A phenylalanine lies on a strand of a ketosteroid isomerase-like protein from Sphingomonas, with a methionine beside it and an aspartate and a glutamine further along. This mix of greasy and polar side chains is the surface our nanobody has to match.

Target: MNKLTNWTRGAAAGTMALLLMTAVPAQAADNPQVSAEIMALARAQWAAEIAGAPIAQQNASMAEDYTEFNGDFPTLLVGKAMAMRMGDVALNDKAMFSDMQNPRVQTYGDTAILTYNFAGLRRAADGKVAPSLAKSSRVYVKQNGKWMMVHANFATIDSGH

Starting nanobody: QVQLVESGGGLVQAGGSLRLSCAASGSISSLNLVGWYRQAPGKQRELVAVISSTGKTYYADSVEGRSTISSDNAKNTVYLQLSSLKPEDTAVYYCNAARRSDGGSSRADHYWGQGTQVTVSS

The predicted pose of the binder on its target:
Amino acid sequence: MNKLTNWTRGAAAGTMALLLMTAVPAQAADNPQVSAEIMALARAQWAAEIAGAPIAQQNASMAEDYTEFNGDFPTLLVGKAMAMRMGDVALNDKAMFSDMQNPRVQTYGDTAILTYNFAGLRRAADGKVAPSLAKSSRVYVKQNGKWMMVHANFATIDSGH
Amino acid sequence: QVQLVESGGGLVQAGGSLRLSCAASGSISSLNLVGWYRQAPGKQRELVAVISSTGKTYYADSVEGRSTISSDNAKNTVYLQLSSLKPEDTAVYYCNAARRSDGGSSRADHYWGQGTQVTVSS
């Protein structure tokens, strides 16, 4: 092994140091096009909800294996069919307005994570309109050329009494 | 703690205009939603208009096309311009703000002003 010991001393140190600079962990890429697409999907879902569109249209970008945490149910919702059924039954009020505040999209290849502060207005069955605030995360995966939502956490903020 | 003070109410003839002001004791850019509500005698409080921290606005049907909500961040003030006023617009007008709590809680803080009377004579 005299050959490797003698020649690698200088070259191995210099080469490994320069090549290992590429080992810096990949950061989430800032991708303006993906960010715009992902945010548009969330806004389209809210627009459909406000318009009173069918629940299937409201969830057109939801994956079949979708999972969700929200403030209304104590456990994880599993599957698109369950999420749609629980959303349809649990909605005792009407969405009037939705706004995406402080949004950020982190992209990792075919995965994108949208985080934002949600601010909206909902009309209760008694006609009262009140703010609805949440900290929200949505996870999208590109499936067959389309961004599909595979997970969400809607950490709603109770207004208190 | 945020305090809201309404002003600009008063008596106005039908067809007239008023500008209501909501002055906040802190930065309005930190308030997620600022809105105007109104309550006529014997009626439930109802939404009039809302402006969000991103400048997005919402108007109740009853005032759509006759109202403009705006903010001036430098003055920490939200304005509601009402025009083509009708006797049905007679009410106490309240400013409301909603904000995420700063105390590490997942609660929203809500702030209400004292109200300003708007009276529209026929």

All structures and binding outcomes here are computed, and none has been checked by experiment. Numbering runs sequentially along each chain, with no antibody scheme. Each mutant is compared with the parent sequence, meaning the best design so far.

What happens when the nanobody's Tyr58, in CDR2, becomes Phe?

Prediction: The mutant ranks far lower. Tyr58 rests against the target's Met96, Phe97 and Leu121, but with Phe the model finds no reliable way to dock the nanobody. The swap removes only a hydroxyl, and the contacts do not explain so large an effect.

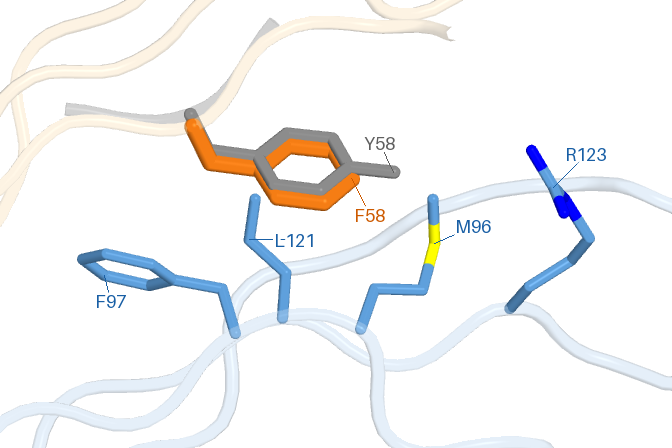
Tyr58 to Phe beside target Met96, Phe97, Leu121 and Arg123, with the old side chain gray, the new one orange and target residues blue. Dashes in these pictures mark polar contacts in a single prediction; the text follows the consensus of the predictions, so the two can differ.

What about Asn96 to Ser, at the base of the nanobody's CDR3?

Prediction: This swap is expected to help. Asn96 only grazes the target's Pro131, the smaller Ser makes no lasting contact, and the nanobody's His110 loses touch with target Ser159. The contacts offer no reason for the gain. Ser96 joins the parent sequence.

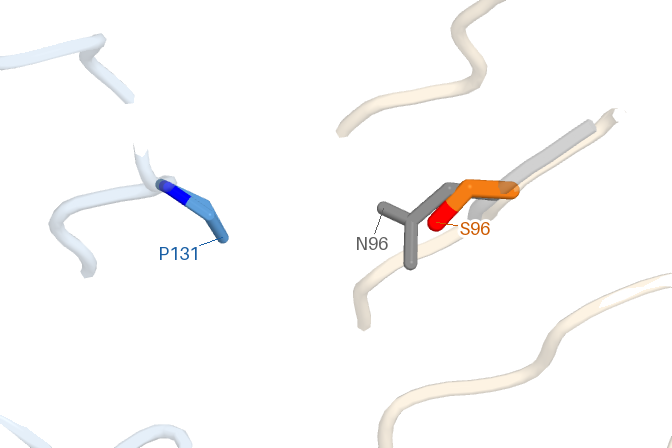
Asn96 to Ser near target Pro131.

How does Asn32 to Tyr fare in CDR1?

Prediction: By the model, the mutant is much less likely to bind. Asn32 hydrogen-bonds to the target's Gln101 through both backbone and side chain, whereas the Tyr version has no dependable pose. A large ring may be a poor substitute for that compact amide. Asn32 stays.

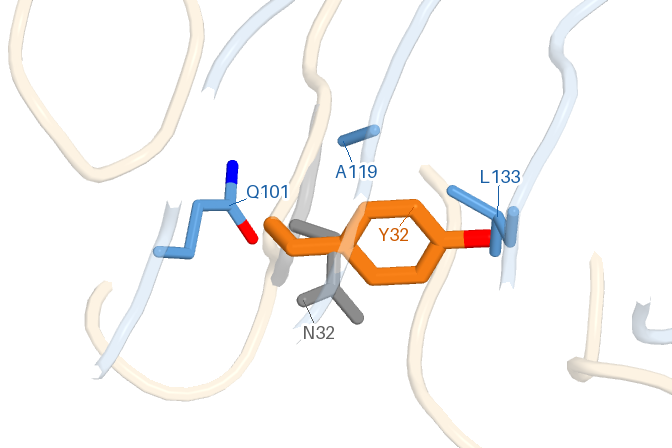
Asn32 to Tyr, laid onto the parent's pose, with target Gln101, Ala119 and Leu133.

What does Tyr58 to Phe do with Ser96 in place?

Prediction: It ranks lower. This time the nanobody docks, and Phe touches the same target residues as Tyr: Met96, Phe97 and Leu121. The contacts leave the drop unexplained, and Tyr58 remains.

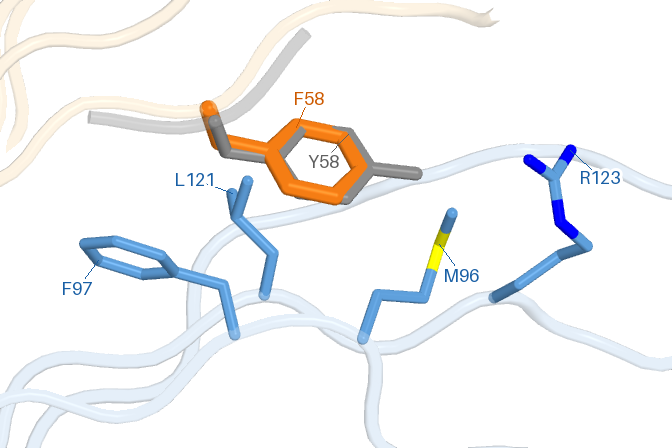
Tyr58 to Phe with target Met96, Phe97, Leu121 and Arg123.

What if Tyr58 to Phe comes with two CDR3 swaps, Ala98 to Tyr and Ala108 to Phe?

Prediction: The trio is expected to reduce affinity sharply. In the parent sequence, Ala98 sits against target Pro131, while Ala108 touches Ile157 and Ser159 and pairs its backbone with Asp158. The mutant has no convincing pose. Phe58 is already unfavorable alone, so the effect of either CDR3 ring cannot be separated out. None is kept.

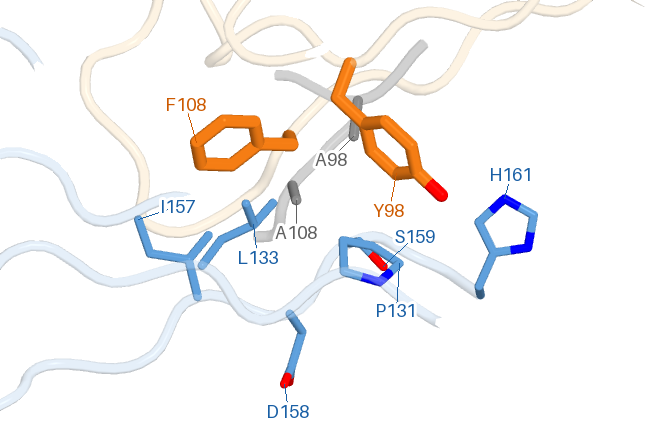
Ala108 to Phe and Ala98 to Tyr with target Pro131, Leu133, Ile157, Asp158, Ser159 and His161.

How about Lys56 to Asn in CDR2?

Prediction: Predicted affinity is about level. Lys56 lies along the target's Phe97 and Asp99 and hydrogen-bonds to the backbone of Ser98. Asn keeps the Phe97 contact and bonds to Asp99 instead. This looks like an even trade, suggesting that a positive charge is optional here. The parent sequence is unchanged.

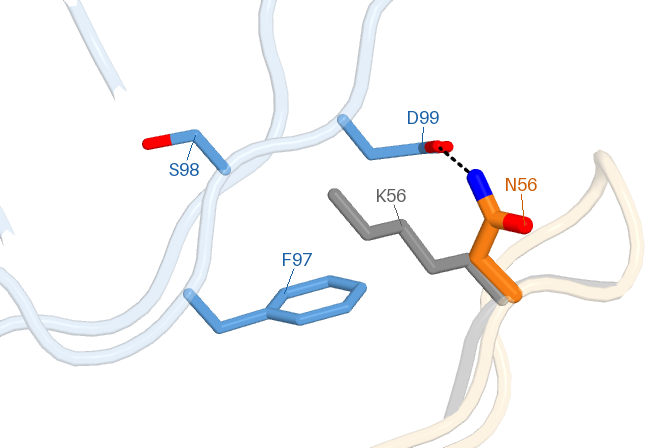
Lys56 to Asn with target Phe97, Ser98 and Asp99.

What comes of combining Ser30 to Trp in CDR1, Lys56 to Asn and Ala108 to Phe?

Prediction: Predicted affinity rises. Neither Ser nor Trp at position 30 makes steady contact, and Asn56 again bonds to target Asp99. Phe108 keeps the contacts of Ala, adds the target's Pro131 and Leu133, and gains a backbone hydrogen bond with Gly160. Nearby, the nanobody's Val50 reaches target Phe97, while Tyr58 loses Leu121.

A ring spanning the hydrophobic Pro131, Leu133 and Ile157 is a plausible explanation, especially as Asn56 alone changes little. Still, this mutant does not separate Phe108 from Trp30. All three swaps are carried forward.

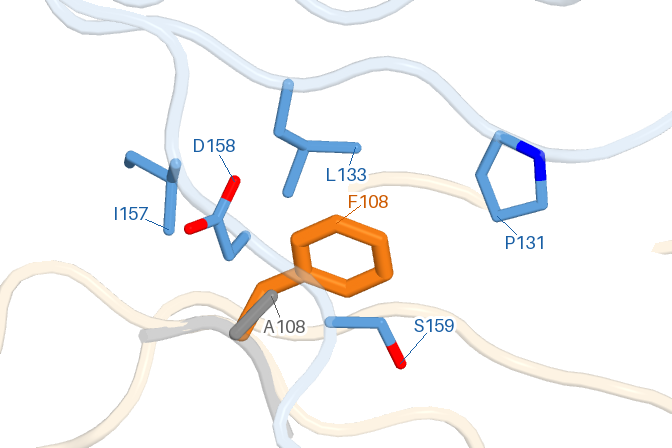
Ala108 to Phe with target Pro131, Leu133, Ile157, Asp158 and Ser159.

How does this parent sequence respond to Asn32 to Tyr?

Prediction: The swap is expected to hurt. Tyr keeps the backbone bond to target Gln101 and the contact that Asn32 now has with Leu133, but the side-chain bond to Gln101 disappears. The nanobody's framework residues Tyr37 and Leu47 also let go of target Val129, and Val50 leaves Phe97. The missing bond and extra bulk may both contribute. Asn32 is retained.

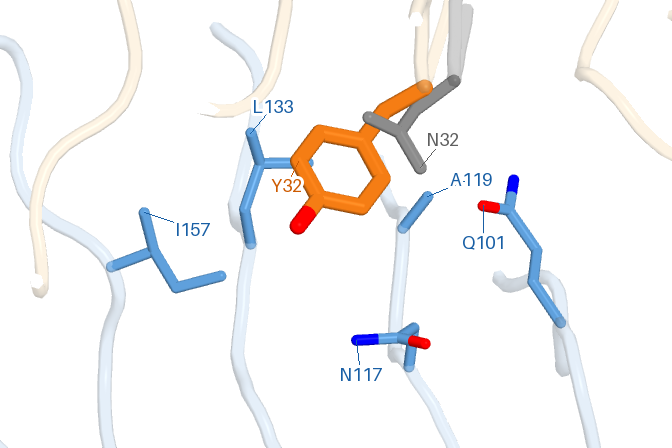
Asn32 to Tyr with target Gln101, Asn117, Ala119, Leu133 and Ile157.

What about Asn56 to Lys, together with Gly104 to Ser and Phe108 to Ala in CDR3?

Prediction: Predicted affinity falls. Lys56 resumes its earlier contacts, and position 104 stays clear of the target. Ala108 touches only Leu133, losing its backbone bonds to target Asp158 and Gly160, and the nanobody's Ser106 loses its own bond to Asp158. This fits the idea that the ring steadies CDR3 against the target loop, although replacing a flexible glycine could matter too. The parent sequence stands.

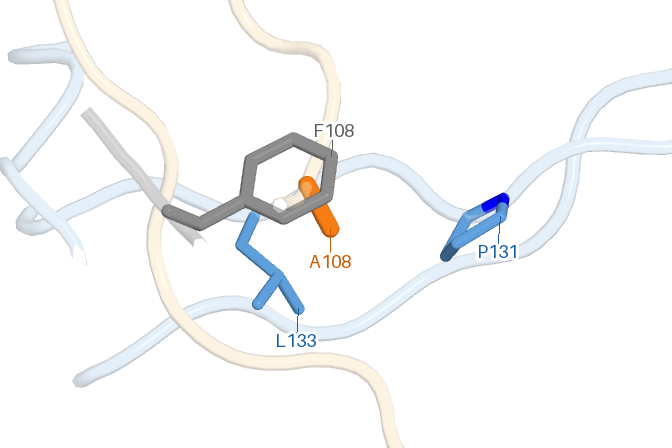
Phe108 to Ala with target Pro131 and Leu133, the old binder laid onto the new pose.

What follows from Thr57 to Ser in CDR2, plus Arg99 to Asp and Phe108 to Pro in CDR3?

Prediction: This mutant ranks far lower. Before and after, position 57 only brushes target Phe97, and position 99 only brushes Leu133. Pro108 holds on to Pro131 and Leu133, but the pose shifts, and the backbone bonds from positions 106 and 108 to the target loop vanish. Proline has no backbone NH to donate, which could disrupt that pairing, though the charge reversal at 99 may share the blame. The swaps are dropped.

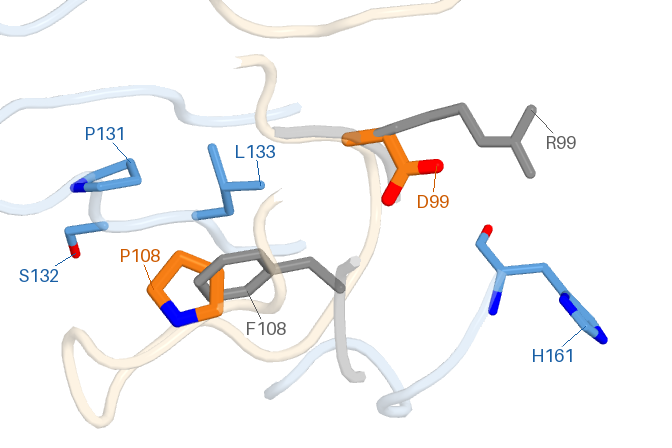
Phe108 to Pro and Arg99 to Asp with target Pro131, Ser132, Leu133 and His161, the old binder laid onto the new pose.

What does Ser53 to Pro do in CDR2?

Prediction: The model rates it less likely to bind. Ser53 hydrogen-bonds to target Gln101, while Pro merely leans on it, and the nanobody's Val50 and Ser52 both lose contact with Phe97. Proline probably costs a polar partner for Gln101 and may also reshape the loop. Ser53 stays.

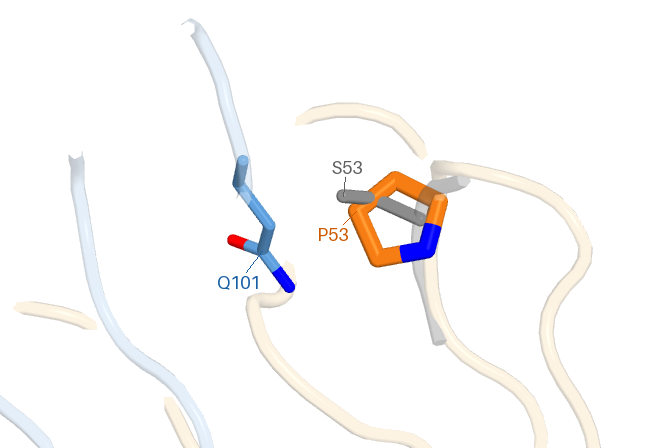
Ser53 to Pro beside target Gln101.

And Thr57 to Leu?

Prediction: The ranking hardly moves. Like Thr, Leu only skims target Phe97, so its greasier side chain seems to have little to cover. The nanobody's Asn56 gains packing against Asp99, and Tyr37 loses its bond to the backbone of Val129. The parent sequence keeps Thr57.

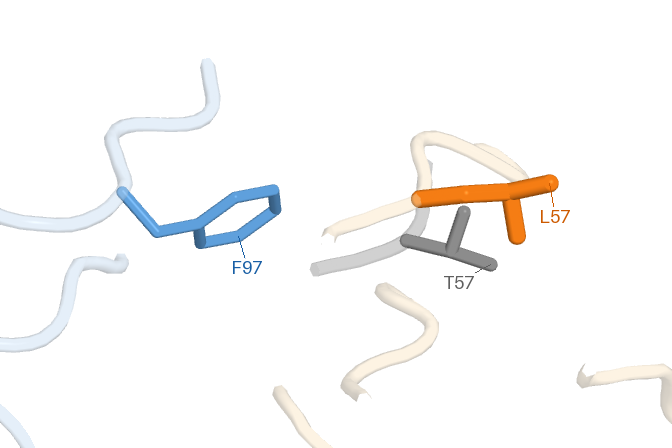
Thr57 to Leu near target Phe97.

How does Leu33 to Pro in CDR1 fare alongside Ser105 to Leu and Phe108 to Val in CDR3?

Prediction: Predicted affinity falls steeply, with no trustworthy pose. In the parent sequence, Leu33 nestles against target Phe97, Ala119 and Pro131, Phe108 covers its broad patch, and Ser105 has no steady partner. Shrinking two hydrophobic contacts at once may be too much, but no single swap can be blamed. None is adopted.

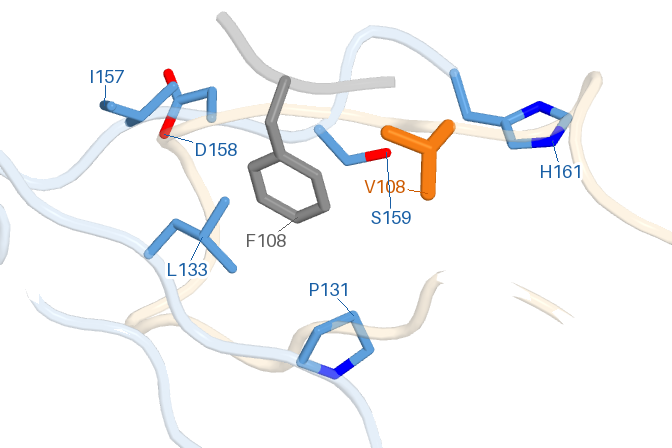
Phe108 to Val, laid onto the parent's pose, with target Pro131, Leu133, Ile157, Asp158, Ser159 and His161.

What about Asn32 to Leu?

Prediction: This swap is expected to hurt badly, and the model cannot settle on a complex. Leu is close to Asn in size and might suit the neighboring target Leu133, but its side chain cannot hydrogen-bond to Gln101. Together with the Tyr mutants, this suggests that the amide matters beyond its size. Asn32 remains.

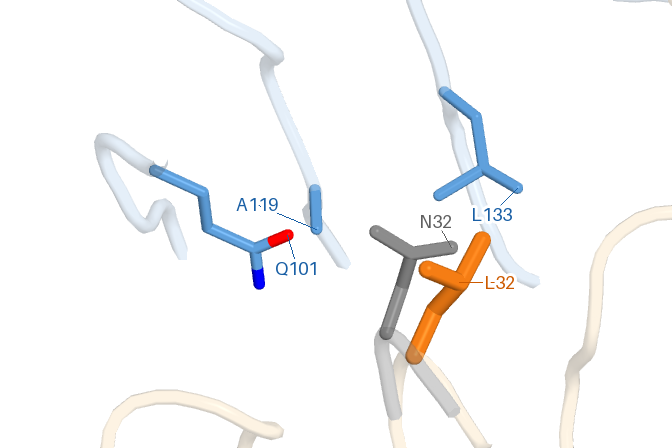
Asn32 to Leu with target Gln101, Ala119 and Leu133.

What happens with Tyr58 to Leu?

Prediction: The swap is expected to enhance affinity. Leu touches target Met96 and Phe97 just as Tyr does, while the nanobody's Tyr37 and Leu47 lose their contacts with Val129. Evidently neither a ring nor a hydroxyl is required here. A branched side chain may fit better, but the contacts do not show why, and Phe was tried in earlier backgrounds. Leu58 is kept.

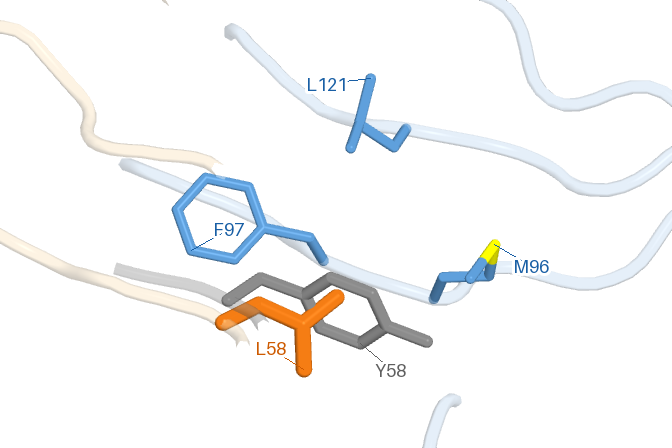
Tyr58 to Leu with target Met96, Phe97 and Leu121.

That mutant is the best design overall. It carries Ser30 to Trp, Lys56 to Asn, Tyr58 to Leu, Asn96 to Ser and Ala108 to Phe, ranks far above the start, and has a confidently modelled interface.

Final nanobody: QVQLVESGGGLVQAGGSLRLSCAASGSISWLNLVGWYRQAPGKQRELVAVISSTGNTLYADSVEGRSTISSDNAKNTVYLQLSSLKPEDTAVYYCSAARRSDGGSSRFDHYWGQGTQVTVSS

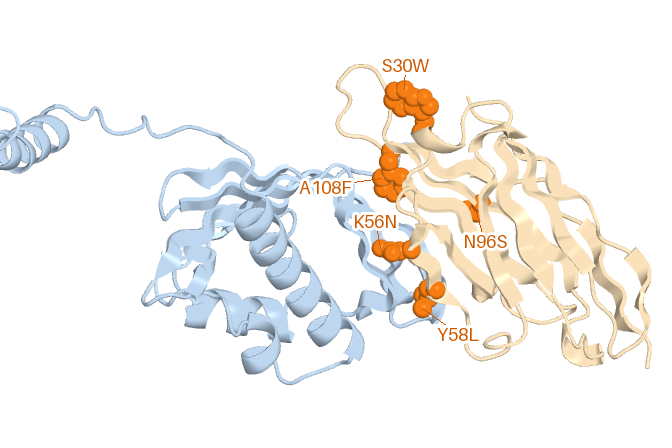
The final complex, with the target pale blue, the nanobody pale orange and side chains that differ from the start as orange spheres.

So what does this target want? Along its Asp99 and Gln101, the predictions favor small hydrogen-bonding side chains: the nanobody's Asn32, Ser52, Ser53 and Thr54, with Asn or Lys at 56. Over the target's Met96, Phe97, Ala119 and Leu121, they favor aliphatic packing from Leu33, Leu47, Val50 and Leu58. In CDR3, the preferred designs place Phe108 across target Pro131, Leu133 and Ile157, with the backbones of Ser106 and Phe108 paired to Asp158, though that ring is never tested alone.

The predictions argue against Tyr or Leu at 32, Pro at 53 and Phe at 58, and every combination that shrinks Phe108 ranks lower. Extra hydrophobic bulk at 57, on the fringe of the interface, brings no predicted gain.